The face of the target that this nanobody covers is built mostly from helices and is rich in arginine and histidine, with greasy side chains along one edge where the helices give way to loops. The target is a DUF2218 domain-containing protein from bacteria. Nothing here was measured: the structures and the effects on binding are all computed predictions.

Target sequence: MTPRTSLARVATASPARYLGQLCKHFAHRIPAAHDAESGWIEFPFGRCDLAADGEVLAMSVAAANDEDLARMEDVIARHLVRFAFREPPEIVWQRGEG
Starting binder sequence: QVKLEESGGGLVQAGGSLRLSCAASGSPISRYDVGWFRQAPGKEREFVADIDSGGGSTYYADSVKGRFTIYRDNYKNTVYLQMNSLKPEDTAVYYCNAIRPGTLTLYWGQGTQVTVSS

Co-folded model of the target and the binder:
């Protein structure tokens, strides 16, 4: 079974900080973990994998269908915007072939 | 679309408590993730706490965890921040903000002053 995927590469001066904030935020309620430059968050409707490299935060989301994929894109983007309020990010999702 | 108005700030002695209110108008607060941020004199605005829409998961900055509690009353269309064991370092203007699923627009209130005397 091939999940539907989407990727956003967000330019930021603080990719590791936002990666950590996102993972810590969700770990309160659902499985999530991170180290200094990578992390993951396991939602009931999909999964997000994160990587910090240079001045890029890479956010990869996967879900079983397009509706849940859109939910994944939205939930991750909303929380990043909240944490990065001082430097509003440009978030562009590029969907993979399903 | 949503307007936010903070209240409940004031002057309090260290160790005391205050409850801030973030009253929403123009839209149900339950549709939004709502957060509290604060800005001390001469410093950058920083995250304090938030409560997600839907199930209401809560999250706190390390500096306030265990002392502050964020909660929502959908009937009153208001999000509260209960602040206990206040320290002089908590002195700041406190702002609430809101963002709803399906949009990336971030709405801010005008702020309420909290002053903690030693």
């Amino acid at each position: 079974m091939t999940p539907r995927t989407s990727l956003a590469r967000v330019a930021t001066a603080s990719p590791a900080r936002y990666l950590g904030q996102l993972c810590k935020h969700f770990a309160h309620r659902i499985p999530a973990a991170h180290d200094a430059e990578s992390g993951w968050i396991e939602f009931p409707f999909g999964r997000c994998d994160l990587a910090a490299d240079g001045e890029v935060l890479a956010m990869s989301v996967a879900a079983a269908n397009d509706e849940d994929l859109a939910r994944m894109e939205d939930v991750i983007a909303r929380h990043l915007v909240r944490f990065a309020f001082r430097e509003p990010p440009e978030i562009v999702w590029q969907r993979g072939e399903g | 679309q949503v307007k936010l108005e903070e209240s409940g700030g004031g002057l309090v002695q260290a160790g005391g408590s205050l409850r801030l209110s973030c009253a929403a108008s123009g839209s149900p607060i339950s549709r939004y993730d709502v957060g509290w941020f604060r800005q001390a004199p001469g410093k950058e605005r920083e995250f304090v706490a938030d409560i997600d829409s839907g199930g209401g998961s809560t999250y706190y900055a390390d500096s306030v965890k265990g002392r502050f509690t964020i909660y929502r009353d959908n009937y009153k269309n208001t999000v509260y921040l209960q602040m206990n064991s206040l320290k002089p370092e908590d002195t700041a203007v406190y702002y609430c903000n809101a963002i709803r699923p399906g949009t990336l627009t971030l709405y801010w209130g005008q702020g309420t002053q909290v002053t903690v005397s030693s």

Binder residues are numbered sequentially along the chain. On the target, the covered helices present H25, H28, D74, R78, V81 and R82, and the adjoining loop presents F85 and R86. In the starting model, acidic binder residues met the basic ones: D33 in CDR1 formed a salt bridge with the target's R78, D50 in CDR2 formed one with R82, and the framework residue E44 formed one with R86. Binder Y59 lay against H25 and H28. From CDR3, N97 hydrogen-bonded to R82, the backbone of G102 hydrogen-bonded to D74, and I99, P101 and L104 covered R78 and its neighbours. Framework residues F37, R45 and W108 rested on F85.

The first step combined D50N, T58A and R100S. In the binder, D50 held the target's R82 through a salt bridge, T58 had no lasting contact, and R100 in CDR3 only grazed R78. Introduced into the binder, D50N, T58A and R100S gave a predicted affinity that was compromised, so the starting design remained the running best. The model did not settle on a reliable placement for this variant, so its contacts cannot be read. Asparagine has no charge with which to answer R82, which may be part of the reason.

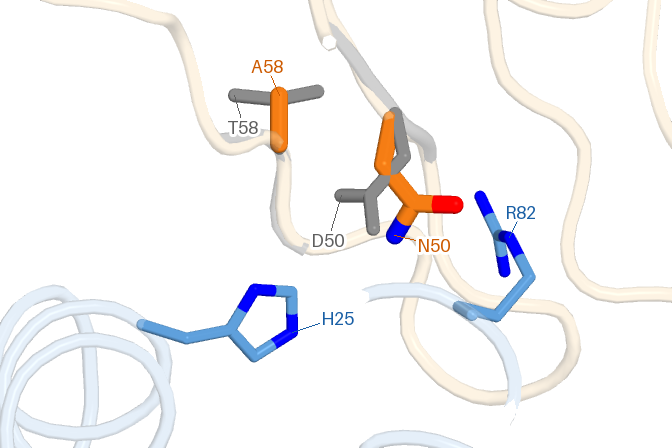
Close-up of D50N and T58A, with the variant laid onto the earlier design's pose; old side chains are gray, new ones orange, and target residues H25 and R82 blue. The close-ups each come from a single predicted structure, whose polar contacts are dashed; the description keeps to bonds found in a majority of the models.

The next step paired D52R with Y59M, both in CDR2. Binder D52 touched the target's H79 only lightly, while Y59 lay against H25 and H28. Once the D52R and Y59M variant was adopted, the binder was predicted to bind the target far more loosely, and it was set aside. Again no dependable pose emerged. The pair removed an aromatic ring and added positive charge near histidines, and either change could plausibly have hurt.

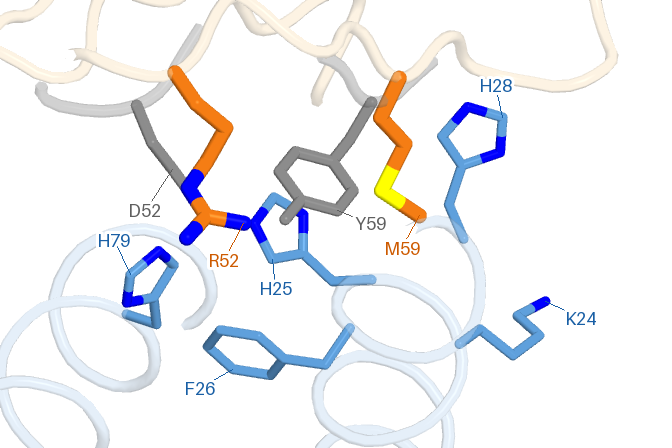
Close-up of Y59M and D52R, with target residues K24, H25, F26, H28 and H79.

D52T was then tried with P101D. D52 still had only its light touch on H79, and P101 in CDR3 rested on the target's R78. The predicted affinity of the D52T and P101D variant, set against the running best, came out about even, and the running best was kept. T52 made no lasting contact, and D101 sat near the target's D74. Those like charges probably repel, which may have offset any benefit of placing an acid near R78.

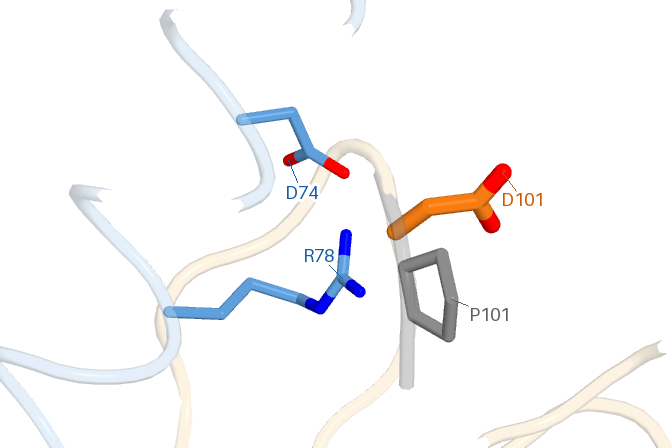
Close-up of P101D, with target residues D74 and R78.

The following step joined T58Q and N97Q. T58 had no lasting contact, and N97 hydrogen-bonded to the target's R82. After T58Q and N97Q, the binder was predicted to bind tighter, and this variant became the running best. Q58 now brushed H28, and Q97 lightly met R82 and F85. Elsewhere, binder F47 came to rest on F83 and S57 on R29, while I99 lost V81. The longer glutamines may simply reach further, though this step could not separate their effects.

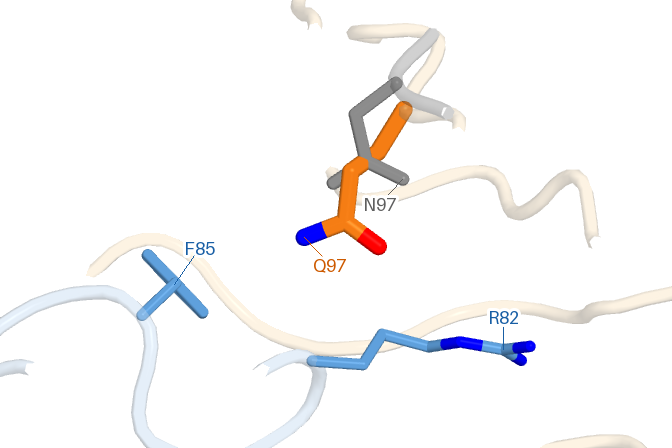
Close-up of N97Q, with target residues R82 and F85.

R100E was tested alone. R100 still only skimmed the target's R78. Introduced into the binder, R100E gave a predicted affinity that was compromised, and the running best stood. E100 made no lasting contact. D33 gained contact with R78, but E44 lost its packing against R86, and S57 its contact with R29. These modest shifts do not clearly explain the loss.

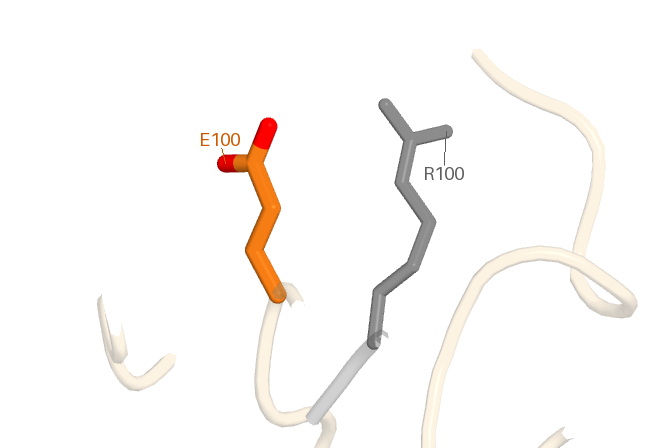
Close-up of R100E, with no target residue near enough to be drawn.

D33E and I99Y came next. D33 carried the salt bridge to the target's R78, and I99 rested on that same arginine. Once the D33E and I99Y variant was adopted, the binder was predicted to bind the target far more loosely, so it was not kept. The pose was unreliable. Glutamate keeps the charge of aspartate but is longer, and tyrosine is much bulkier than isoleucine; size is therefore a likelier problem than charge.

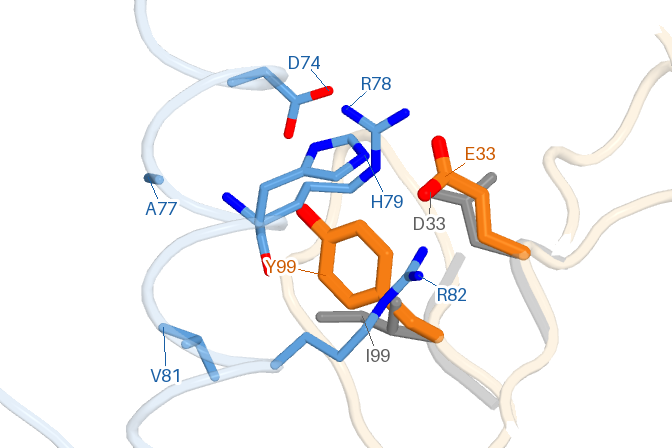
Close-up of I99Y and D33E, with the variant laid onto the earlier design's pose and target residues D74, A77, R78, H79, V81 and R82.

The next step made D50E and L104R together. D50 held the target's R82 by a salt bridge, and L104 in CDR3 covered A77, R78 and V81. The predicted affinity of the D50E and L104R variant, set against the running best, came out ahead, and it was carried forward. E50 kept the salt bridge and added hydrogen bonds to H25 and H79. R104 lay along V81 and I91, and its side chain hydrogen-bonded to the backbone of I91. The backbone of Q58 also gained a hydrogen bond to R29. Both new side chains are longer and made more polar contacts, a plausible source of the shared gain.

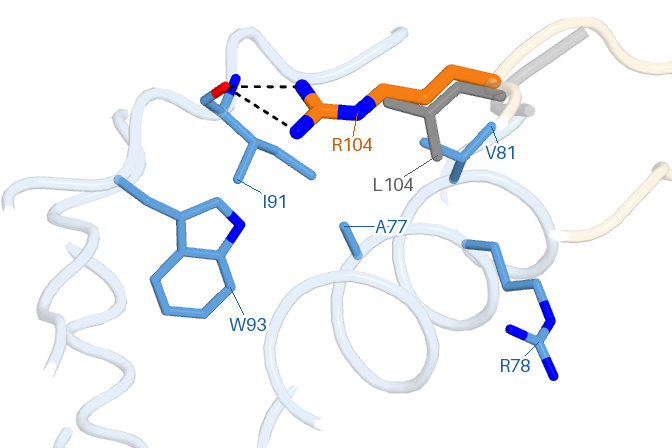
Close-up of L104R, with target residues A77, R78, V81, I91 and W93.

D33Y and R104I followed. D33 was still paired with the target's R78, and R104 held V81 and I91. After D33Y and R104I, the binder was predicted to bind far more loosely, and the running best was unchanged. No trustworthy pose was found. Both substitutions discarded a charged side chain in use, so the loss is unsurprising, but it cannot be divided between them.

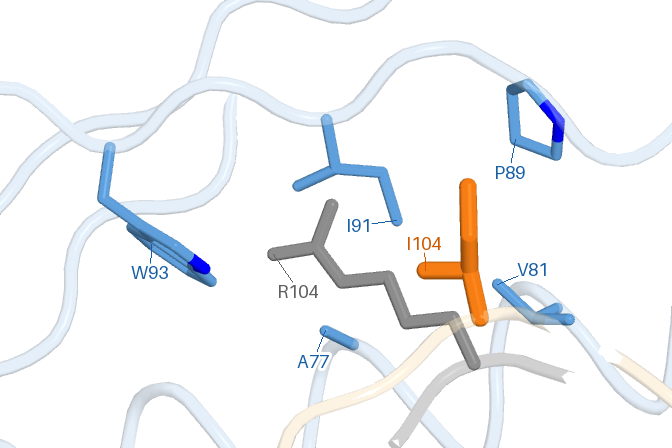
Close-up of R104I, with target residues A77, V81, P89, I91 and W93.

D33N was next combined with V34A. D33 made its salt bridge to the target's R78, and neighbouring V34 only grazed R82. Introduced into the binder, D33N and V34A gave a predicted affinity that was severely compromised, and they were dropped. The placement was again uncertain. Asparagine is close to aspartate in size but uncharged, so losing the attraction to R78 is a reasonable suspect.

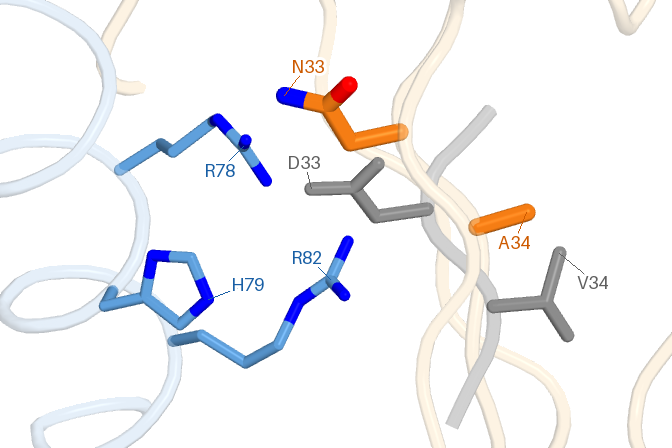
Close-up of D33N and V34A, with target residues R78, H79 and R82.

E50D and R104T were then tried together. E50 bonded to the target's H25, H79 and R82, and R104 to the backbone of I91. Once the E50D and R104T variant was adopted, the binder was predicted to bind the target more loosely, and the running best was retained. D50 kept R82 but lost both histidine hydrogen bonds; T104 kept V81 but lost I91. Shorter side chains probably gave up that reach.

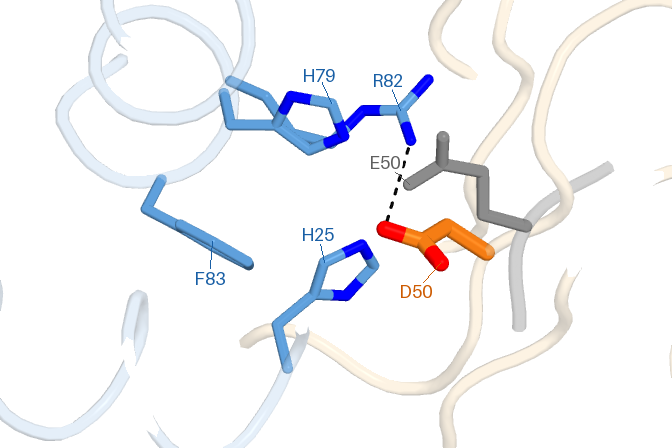
Close-up of E50D, with target residues H25, H79, R82 and F83.

A triple step brought in D33E, G35Y and Q58N. D33 paired with the target's R78, G35 lightly touched R82, and the backbone of Q58 hydrogen-bonded to R29. The predicted affinity of the D33E, G35Y and Q58N variant, set against the running best, came out far behind, and it was rejected. The model offered no firm pose. Replacing glycine with a large aromatic residue may have crowded the interface, but the other two changes cannot be excluded.

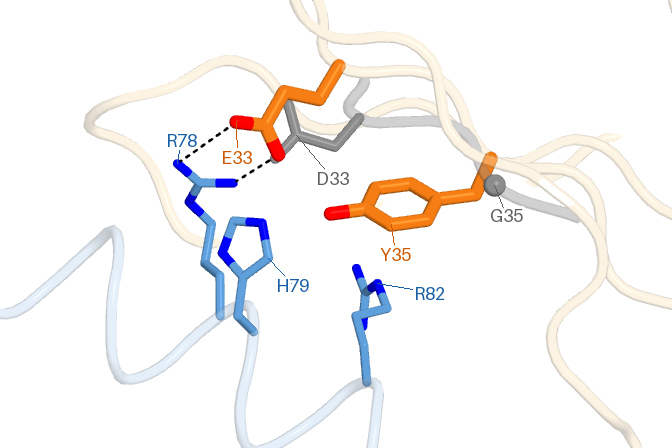
Close-up of D33E and G35Y, with target residues R78, H79 and R82.

D52L was tested alone. By now D52 had no lasting contact with the target. After D52L, the binder was predicted to bind tighter, and the variant became the running best. L52 touched H79 lightly, D33 gained contact with R78, and E50 shifted its packing from R82 to H79. A nonpolar side chain may suit this spot beside the histidine better than an acid that had no partner.

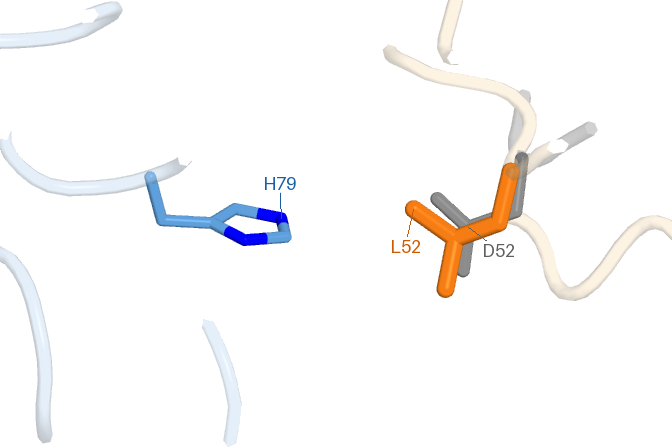
Close-up of D52L, with target residue H79.

R104K was also tested alone. R104 lay along the target's V81 and I91 and hydrogen-bonded to the backbone of I91. Introduced into the binder, R104K gave a predicted affinity that was severely compromised, and the running best held. K104 kept the hydrogen bond but lost the packing against both residues. Positive charge alone was evidently not enough in the model; the broader contact of arginine seems to matter.

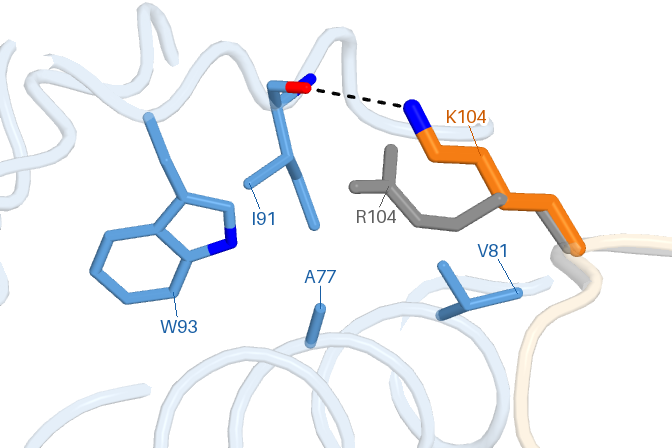
Close-up of R104K, with target residues A77, V81, I91 and W93.

Q97N followed as a single substitution. Q97 both hydrogen-bonded to the target's R82 and rested on it. Once the Q97N variant was adopted, the binder was predicted to bind the target more loosely, and Q97 was kept. N97 made the same two contacts, but E44 lost its packing against R86 and I99 its contact with R82. The shorter side chain may fit less well, though its own contacts do not show why.

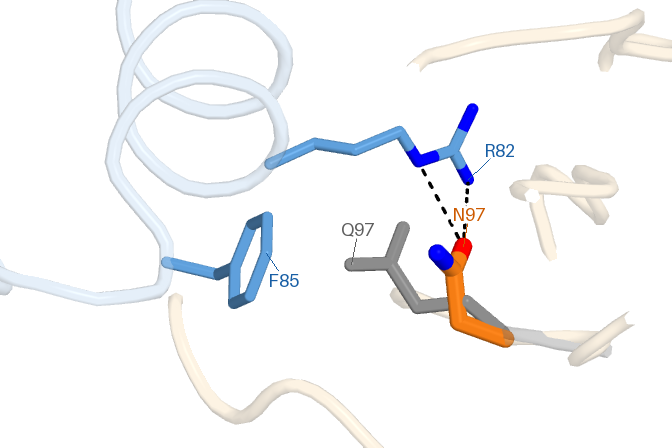
Close-up of Q97N, with target residues R82 and F85.

V34L and G102N were paired next. V34 grazed the target's R82, and the backbone of G102 hydrogen-bonded to D74. The predicted affinity of the V34L and G102N variant, set against the running best, came out far behind, and it was discarded. Both positions kept their contacts, so the contacts do not explain the drop.

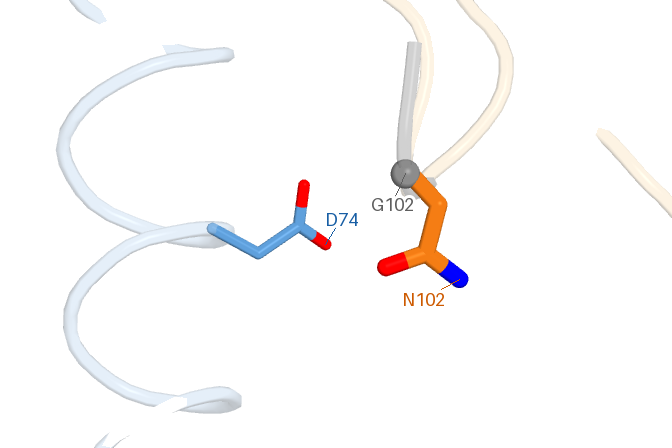
Close-up of G102N, with target residue D74.

Q97N returned alongside R104T. Q97 held the target's R82, and R104 held V81 and I91. After Q97N and R104T, the binder was predicted to bind more loosely, and the running best stayed. N97 kept only its hydrogen bond, and T104 kept only V81. Two shorter side chains reaching less of the target is a fair reading.

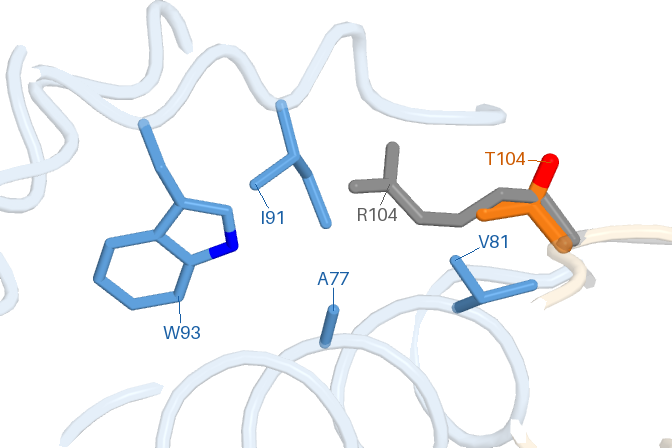
Close-up of R104T, with target residues A77, V81, I91 and W93.

Another triple step tried G35N, Y59R and R104V. G35 skimmed the target's R82, Y59 lay among H25, F26, H28 and R29, and R104 held V81 and I91. Introduced into the binder, G35N, Y59R and R104V gave a predicted affinity that was severely compromised, and none was kept. No reliable pose resulted. Y59R would set a positive charge near R29 in place of an aromatic ring, one likely contributor among three.

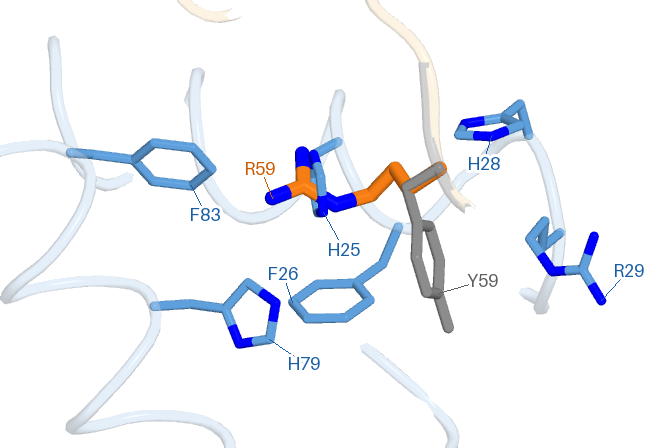
Close-up of Y59R, with the variant laid onto the earlier design's pose and target residues H25, F26, H28, R29, H79 and F83.

V34I, S57A and R100K were then combined. V34 and S57 lightly touched the target's R82 and R29 respectively, and R100 had no lasting contact. Once the V34I, S57A and R100K variant was adopted, the binder was predicted to bind the target more tightly, and it became the running best. I34 and A57 kept their light touches, and K100 grazed R78. The backbone of D33 gained a hydrogen bond to R82, and F37 gained contact with it, but both gains also appeared in weaker variants. The contacts therefore do not explain the improvement.

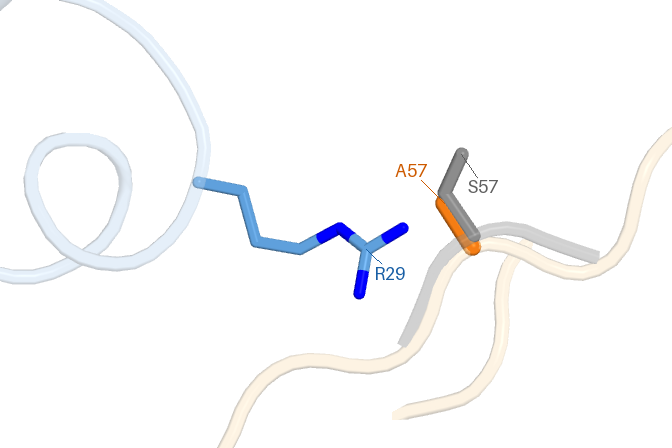
Close-up of S57A, with target residue R29.

That last variant was the overall best, predicted to bind far better than the starting design.

Final binder sequence: QVKLEESGGGLVQAGGSLRLSCAASGSPISRYDIGWFRQAPGKEREFVAEILSGGGAQYYADSVKGRFTIYRDNYKNTVYLQMNSLKPEDTAVYYCQAIKPGTRTLYWGQGTQVTVSS

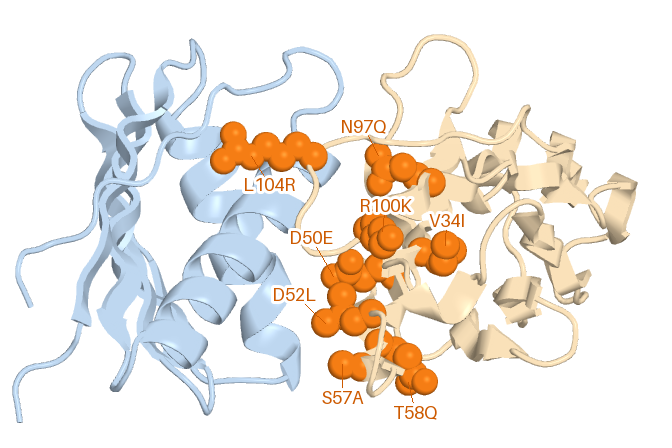
The whole final complex, with the target pale blue, the binder pale orange, and the side chains that differ from the start shown as orange spheres.

This target wants a binder that answers its basic helices with well-placed acids. The predictions favor aspartate at 33, facing R78: glutamate, asparagine and tyrosine all appeared in much weaker variants, though never alone. At 50 they favor an acid, with glutamate reaching H25 and H79 as well as R82; its gain and its reversal both came with changes at 104. Position 59 seems to need an aromatic ring among the histidines, since methionine and arginine each featured in large predicted losses, again in company.

The clearest evidence comes from substitutions made alone. Leucine at 52 was favored over aspartate, glutamine at 97 over asparagine, and arginine at 104 over lysine, by a wide margin in that last case. Position 104 seems to need both the hydrogen bond to I91 and the packing beside it. At 100, glutamate was unfavorable alone, while lysine was accepted as part of a favorable combination. Glycine at 35 and 102 is best left alone for now, as its replacements occurred only in much weaker combinations. The things to avoid, as the predictions have it, are uncharged residues where an acid meets an arginine, added positive charge beside the histidines and R29, and shortened side chains at 97 and 104.